The target is a head-closure protein from an unclassified Caudoviricetes phage, possibly just one domain of it.

Target sequence: MGNLYTSSFTVWPAGVTDPNYGDIIYNAPTVFKGLFRQGGNLKLTDPKGQEFLPTSTFWSNLEVIAGELFTPNNGDLILRGDHRSADNPASLGAQQIRGQTIEDNSMFGEPVDYIFGTK

Starting nanobody, numbered sequentially along the chain: QVQLQESGGGLVQAGGSLRLSCAASGNTSNIFQMGWYRQAPGKEREFVASIFRNGDTNYADSVKGRFTISRDNAKNTVYLQMNSLKPEDTAVYYCAVGALSRDDPGGRYVYWGQGTQVTVSS

Here is the predicted structure of the unmutated complex.
């Protein structure tokens, strides 16, 4: 699965998650190797426990192109492409991760695949 | 670890001004966004202002036009210029920085200073 990830996306980690406002203090971004998709049938669960169909999903085994490795989570800002030099992700239209899931293939000797969804 | 030290608080008459400073030290290479929160007695901590590494700013509506946040990236220091102070601005003001923990993958922290008291008398 990792060898099929031929694109990239950028994630800005949140220090505090606020589901209602953008007054979260963020840390420096990491660029991950991955894949971007719109639409599809994958349901995710938001922080309030409600299922939703994301408008966009981002797929990765968390291979880092630039920045520090971390595991993206709900409330982090995410944007397609390499934005390692961007200074204000909100002005670029970065969106909050609203749900996520994993496909744990470790018992078959393959990396874990992460899927992050935006609304 | 990041350590934050606020200074510049005090007692001031309504309509007066104060300038708060917050210096970050320790592992500061990942600091991207810095900000100020405040907490009045009996109230929840509330957002005041934040500033990105490039100088872009956000303000709570209650302080727009009166407060100005700025930063010196070389010194890892953030400032809050508070003008036209009102008694309702009385609070402990806390500096805040987002960070990642290397000890807990995906662990996210807001490092807080110890706070500096601002008291605005009528």

Every structure and effect described here comes from computer prediction rather than measurement.

The first variant carries F32L in the nanobody's CDR1, where Phe32 rests against the target's Trp12, Tyr26, Asn27, Ala28, Pro29 and Asp87. According to the prediction, F32L makes the binder better at holding the target. Leu32 keeps the contacts with Tyr26, Asn27, Ala28 and Asp87 and gives up Trp12 and Pro29. Touching less can be an improvement, perhaps because leucine fits more easily than a rigid ring. F32L is carried forward.

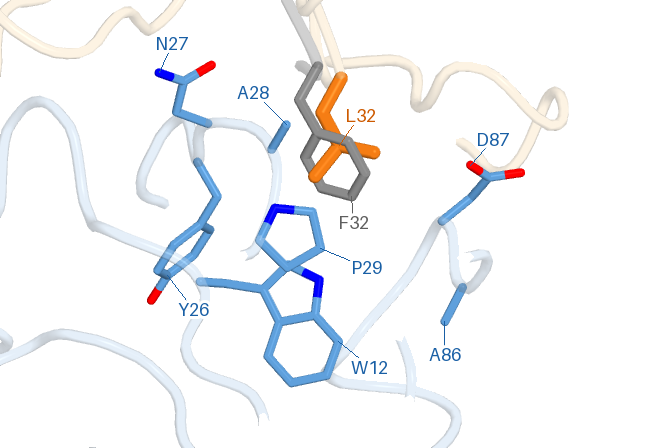
F32L beside target residues including Trp12, Tyr26, Asn27 and Asp87, with the old side chain gray, the new one orange and the target's residues blue. Throughout, dashed lines are the polar contacts of just the one model drawn; the text goes by what most predictions agree on, which may be fewer bonds.

Nearby in CDR1, N30I replaces an asparagine that lies against the target's Ala28. It would seem that this leaves predicted affinity far lower than in the best design so far. No reliable pose emerges, so there are no new contacts to inspect. A branched, nonpolar side chain may suit this loop poorly.

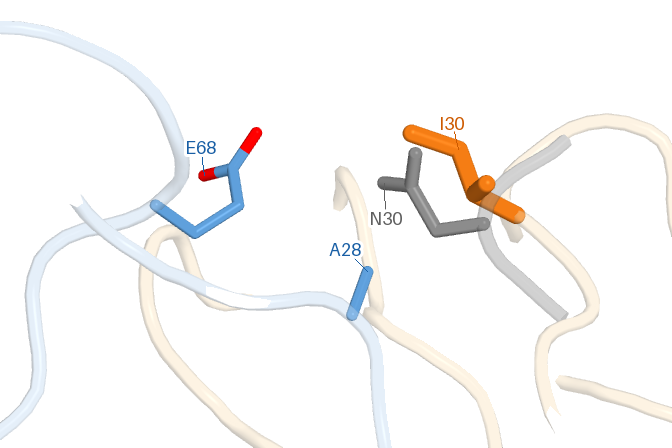
N30I overlaid on the earlier pose, with target residues Ala28 and Glu68.

G35D, also in CDR1, changes a glycine that only grazes the target's Ile25. Computed affinity turns out much lower, and the binder cannot be placed with confidence. Aspartate probably brings bulk and charge into a tight spot beside a hydrophobic side chain.

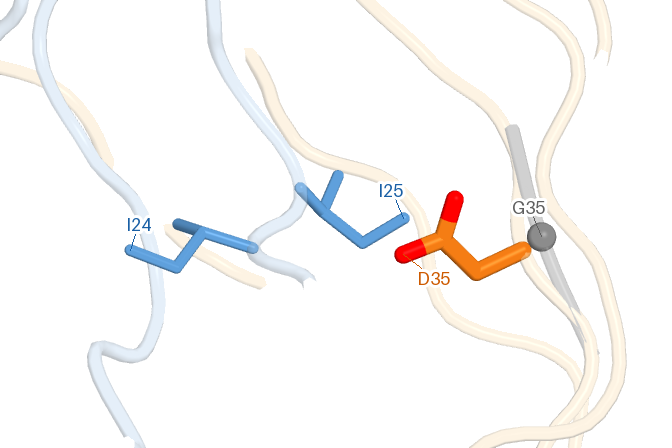
G35D overlaid on the earlier pose, with target residues Ile24 and Ile25.

In CDR3, G98D changes a glycine in light contact with the target's Ile25 and Asn27. Computationally, this binder compares very unfavorably with the best design so far. Its pose is uncertain, but a plausible cost is stripping water from a carboxylate with no positive partner.

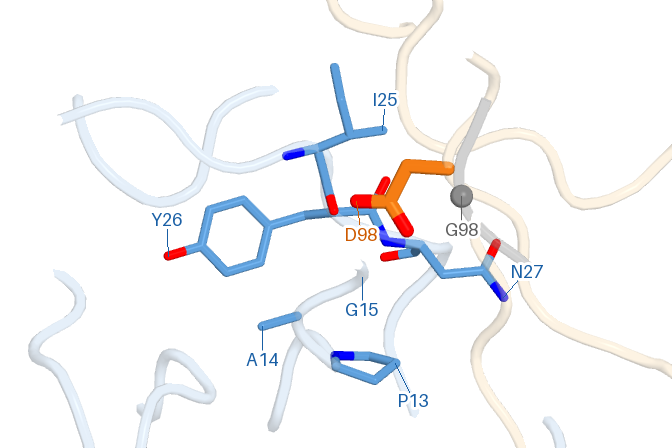
G98D overlaid on the earlier pose, with target residues including Ile25, Tyr26 and Asn27.

R53Y alters CDR2, where Arg53 lies along the target's Asp87 and forms a salt bridge with it. The prediction is that the binder becomes much worse at holding the target, with no dependable pose. Tyrosine cannot supply the charge pairing, and its stiff ring may also fit badly.

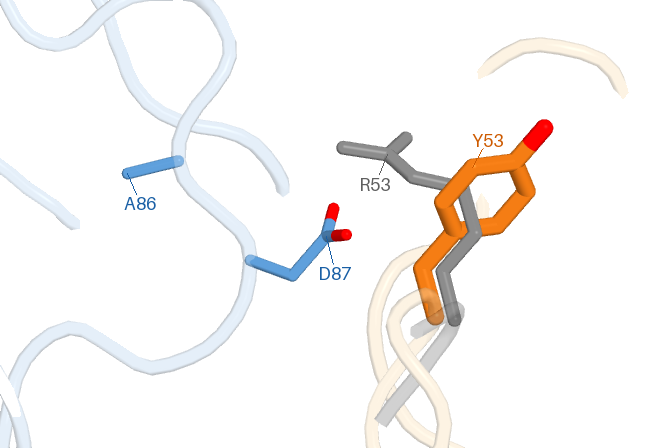
R53Y overlaid on the earlier pose, with target residues Ala86 and Asp87.

Further along CDR2, D56L replaces an aspartate that hydrogen-bonds to the target's Asn88. This appears to leave modelled affinity far lower, and the complex has no trustworthy arrangement. Leucine is similar in size but has neither the charge nor the hydrogen-bonding oxygens, and either could matter.

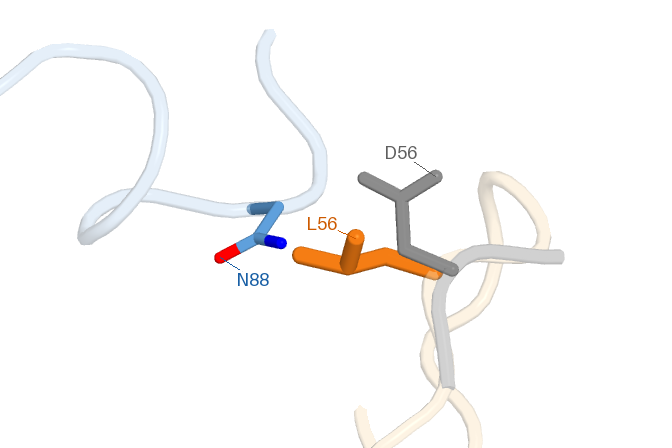
D56L overlaid on the earlier pose, with target residue Asn88.

G98P returns to the CDR3 glycine that brushes the target's Ile25 and Asn27. Predicted affinity turns out higher. Pro98 packs against the target's Ile25, Tyr26 and Asn27. Elsewhere in the loop, the binder's Pro105 gains a backbone-to-backbone hydrogen bond with the target's Thr71, and Arg108 gains a hydrogen bond to the backbone of the target's Ala14. Proline likely fills the space without adding charge while steadying CDR3 in a useful shape. G98P joins F32L in the best design so far.

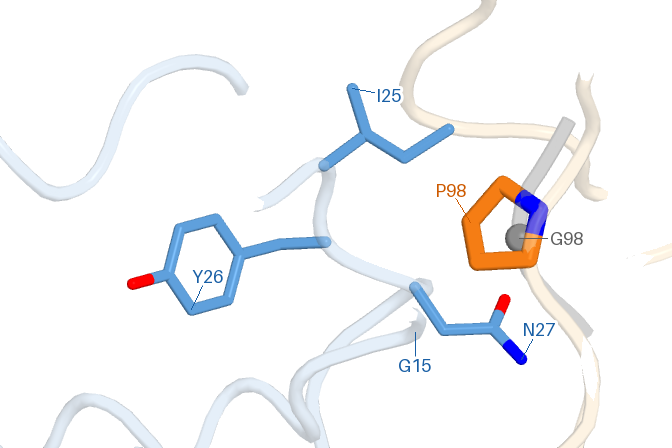
G98P with target residues Gly15, Ile25, Tyr26 and Asn27.

D56N swaps the binder's Asp56, which packs against and hydrogen-bonds to the target's Asn88, for its amide counterpart. In the computation, this variant binds far less favorably than the best design so far and finds no convincing pose. Asparagine has nearly the same shape and can still form hydrogen bonds, which suggests that the carboxylate itself matters.

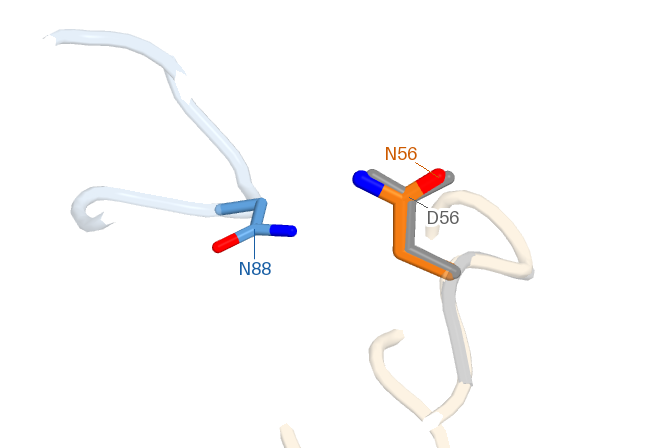
D56N overlaid on the earlier pose, with target residue Asn88.

P98A replaces the CDR3 proline that sits against the target's Ile25, Tyr26 and Asn27. According to the prediction, the binder holds the target much less well, and its placement is unresolved. Being small and nonpolar is apparently not enough here. Proline's ring probably contributes extra packing, backbone restraint or both.

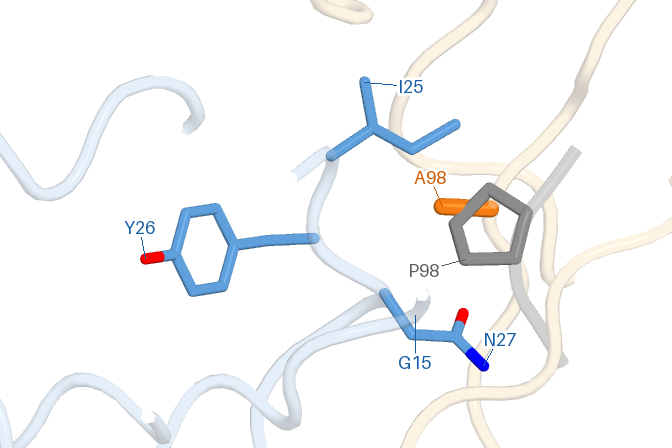
P98A overlaid on the earlier pose, with target residues Gly15, Ile25, Tyr26 and Asn27.

F52H changes the CDR2 phenylalanine that covers the target's Asp87, Asn88 and Pro89. It would seem to leave computed affinity far lower, without a credible pose. Histidine is still aromatic, but it is smaller and more polar, and may be a poorer partner for the nonpolar ring of Pro89.

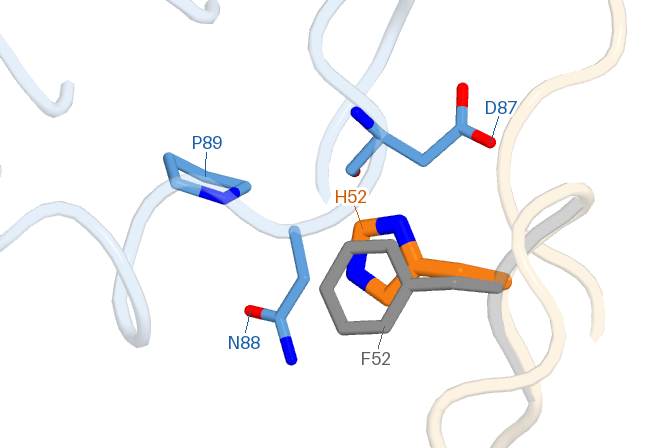
F52H overlaid on the earlier pose, with target residues Asp87, Asn88 and Pro89.

N54R, in the same loop, replaces an asparagine that touches the target's Asp87 and hydrogen-bonds to it through the binder's backbone. Predicted affinity turns out essentially unchanged. Arg54 keeps those contacts and adds a hydrogen bond to the backbone of the target's Ser85. Meanwhile, the binder's Arg53 trades its packing and salt bridge with Asp87 for a backbone hydrogen bond. The gains and losses may cancel, so that salt bridge seems replaceable in this setting. The mutation is not kept.

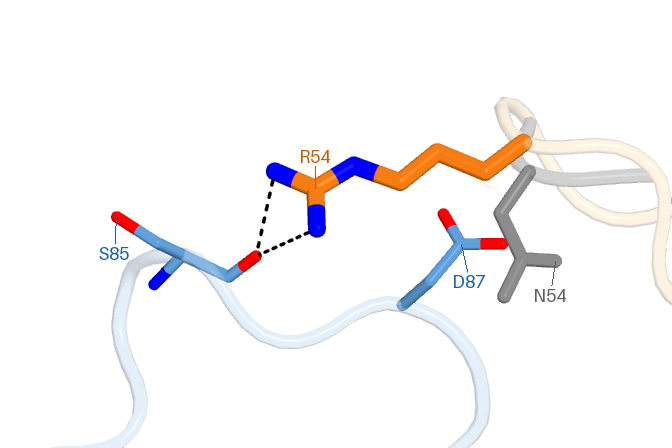
N54R with target residues Ser85 and Asp87.

D56Y puts an aromatic ring in place of the CDR2 aspartate that touches and hydrogen-bonds to the target's Asn88. Computationally, it compares very poorly with the best design so far. Tyr56 still packs against Asn88, but the hydrogen bond is gone, suggesting that contact alone cannot stand in for the carboxylate.

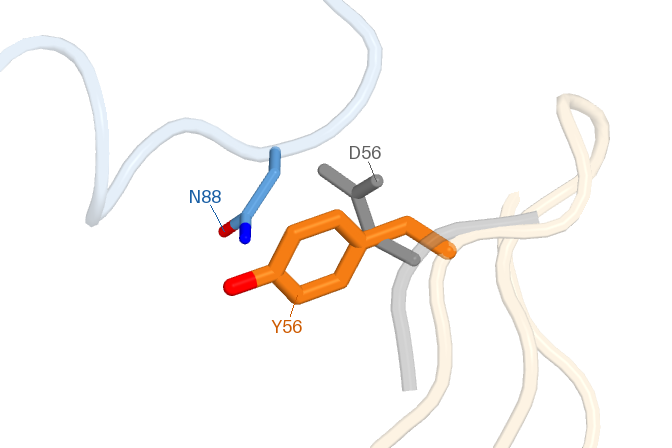
D56Y with target residue Asn88.

D56I places a branched aliphatic side chain at the same position, where aspartate pairs with the target's Asn88. The prediction makes this binder far worse at holding the target. Ile56 hardly reaches Asn88, and a contact gained between the binder's Leu32 and the target's Tyr26 does not compensate. With leucine, asparagine and tyrosine also faring badly, the position appears to need aspartate's short, charged side chain.

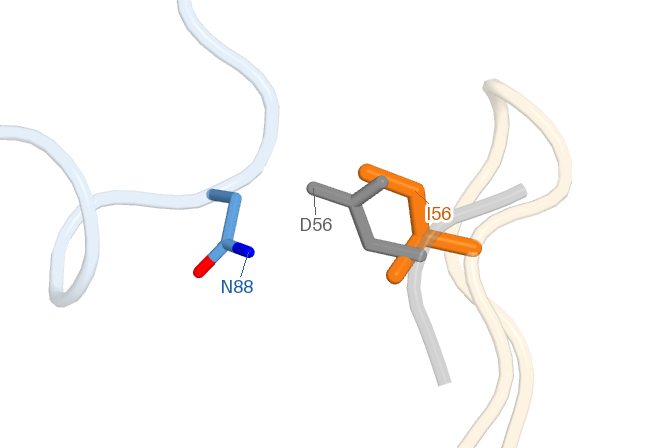
D56I with target residue Asn88.

P105T changes the CDR3 proline whose backbone hydrogen-bonds to that of the target's Thr71. This seems to leave predicted affinity much lower. Thr105 makes no lasting contact with the target. The binder's Leu100 also loses the target's Phe70, and Arg108 loses its hydrogen bond to the Thr71 backbone. Even a backbone contact can depend on the residue, here probably because proline holds the loop in position.

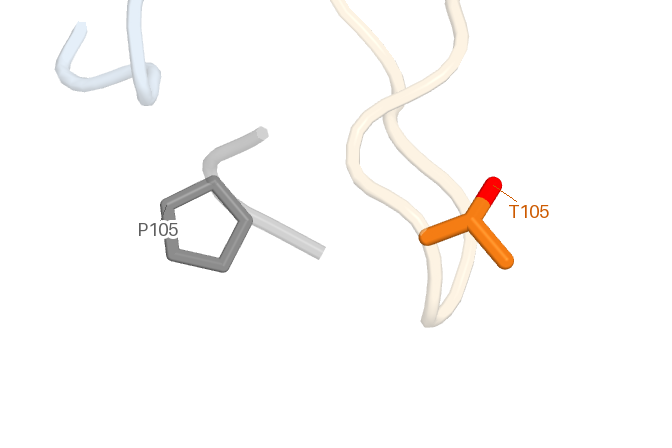
P105T with the old binder overlaid on the new pose and no target residue near enough to be drawn.

Also in CDR3, L100T shortens a leucine that packs against the target's Pro13 and Phe70. Modelled affinity turns out far lower. Thr100 keeps Pro13 but misses Phe70. The binder also loses Pro105's bond to Thr71, Arg108's packing on Pro13 and Asn54's backbone bond to Asp87, although its Tyr37 and Trp112 gain contacts with the target's Ile25 and Val16, respectively. Leucine's nonpolar reach likely anchors the loop, so that shortening it disturbs other contacts too.

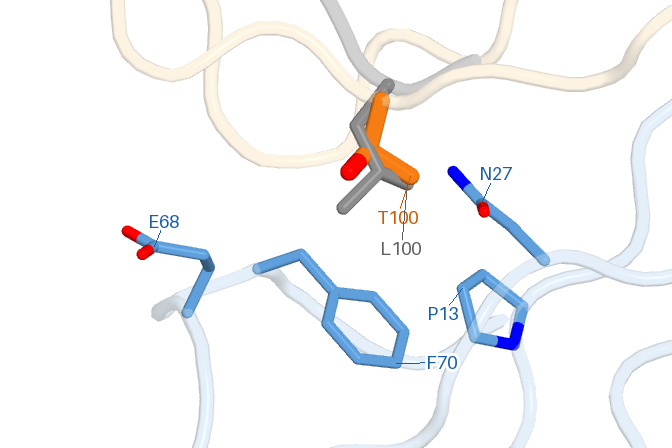
L100T with target residues Pro13, Asn27, Glu68 and Phe70.

S50N enlarges a CDR2 serine that just skims the target's Ile25. In the computation, the variant binds much less favorably than the best design so far. Asn50 forms a hydrogen bond with the target's Asp23, and the binder's Leu32 picks up Tyr26, while Arg108 loses its bond to the Ala14 backbone. These changes do not readily explain so large a drop, though the bigger side chain may shift how the binder sits.

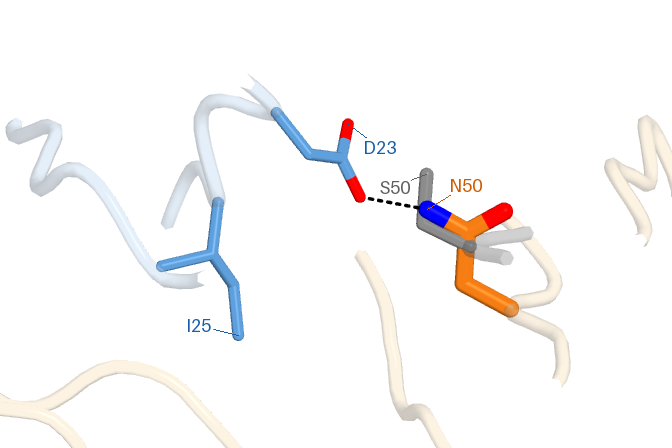
S50N with target residues Asp23 and Ile25.

S50D gives that same serine, at the edge of the target's Ile25, an acidic replacement. According to the prediction, the binder becomes much worse at holding the target. Asp50 finds no stable partner. The binder's Phe52 loses Pro89, Asp56 stops packing against Asn88, and Val110 slips from Val16 to Thr17, while Leu32 gains Tyr26. Since asparagine also fares badly, size is a likely problem, perhaps compounded here by repulsion from the target's Asp23.

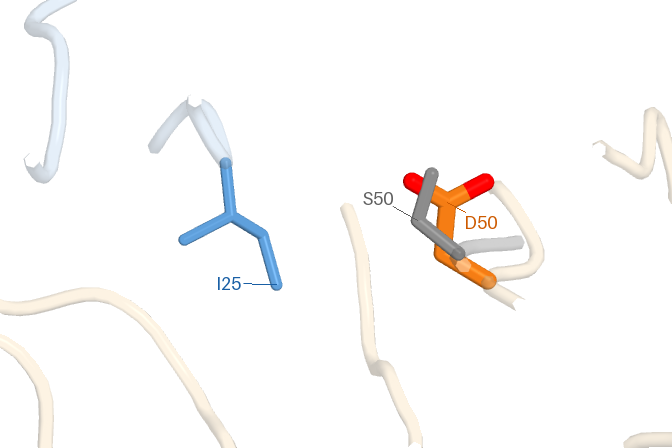
S50D with target residue Ile25.

The best design overall carries F32L and G98P. It is predicted to bind far better than the starting nanobody, with moderate confidence in the modelled interface.

Final sequence: QVQLQESGGGLVQAGGSLRLSCAASGNTSNILQMGWYRQAPGKEREFVASIFRNGDTNYADSVKGRFTISRDNAKNTVYLQMNSLKPEDTAVYYCAVPALSRDDPGGRYVYWGQGTQVTVSS

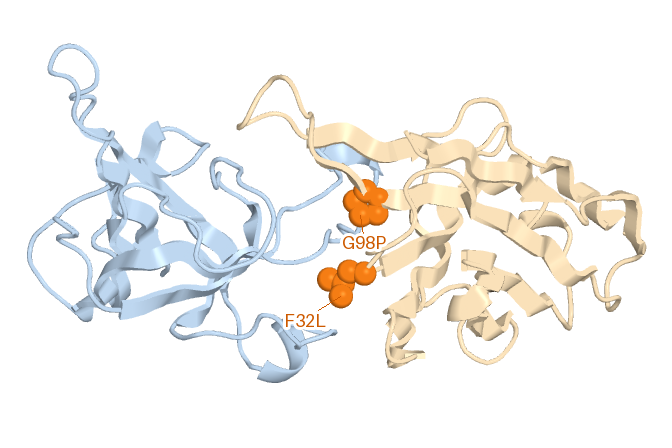
The whole final complex, with the target pale blue, the binder pale orange and the side chains that differ from the start as orange spheres.

Against the target's stretch from Ile25 to Ala28, the predictions favor leucine at binder position 32 and proline at 98. The binder's Gln33, Tyr37 and Phe47 also engage this stretch or nearby Asp23, but were not varied. Around the target's Asp87 to Pro89, they favor a nonpolar aromatic ring at binder position 52, arginine over tyrosine at 53 and aspartate at 56, while 54 accepts asparagine or arginine. In CDR3, they favor Leu100 spanning the target's Pro13 and Phe70, and Pro105 presenting its backbone to Thr71. The binder's Arg108, also never varied, adds backbone hydrogen bonds to the target and a salt bridge with its Asp76.

The predictions disfavor aspartate at binder positions 35, 50 and 98, which all border the target's Ile25, as well as asparagine at 50 and isoleucine at 30. They also argue against replacing Pro98 or Pro105, shortening Leu100 or removing the charge of Asp56. Overall, they favor a close fit and a well-held CDR3 over simply adding contacts.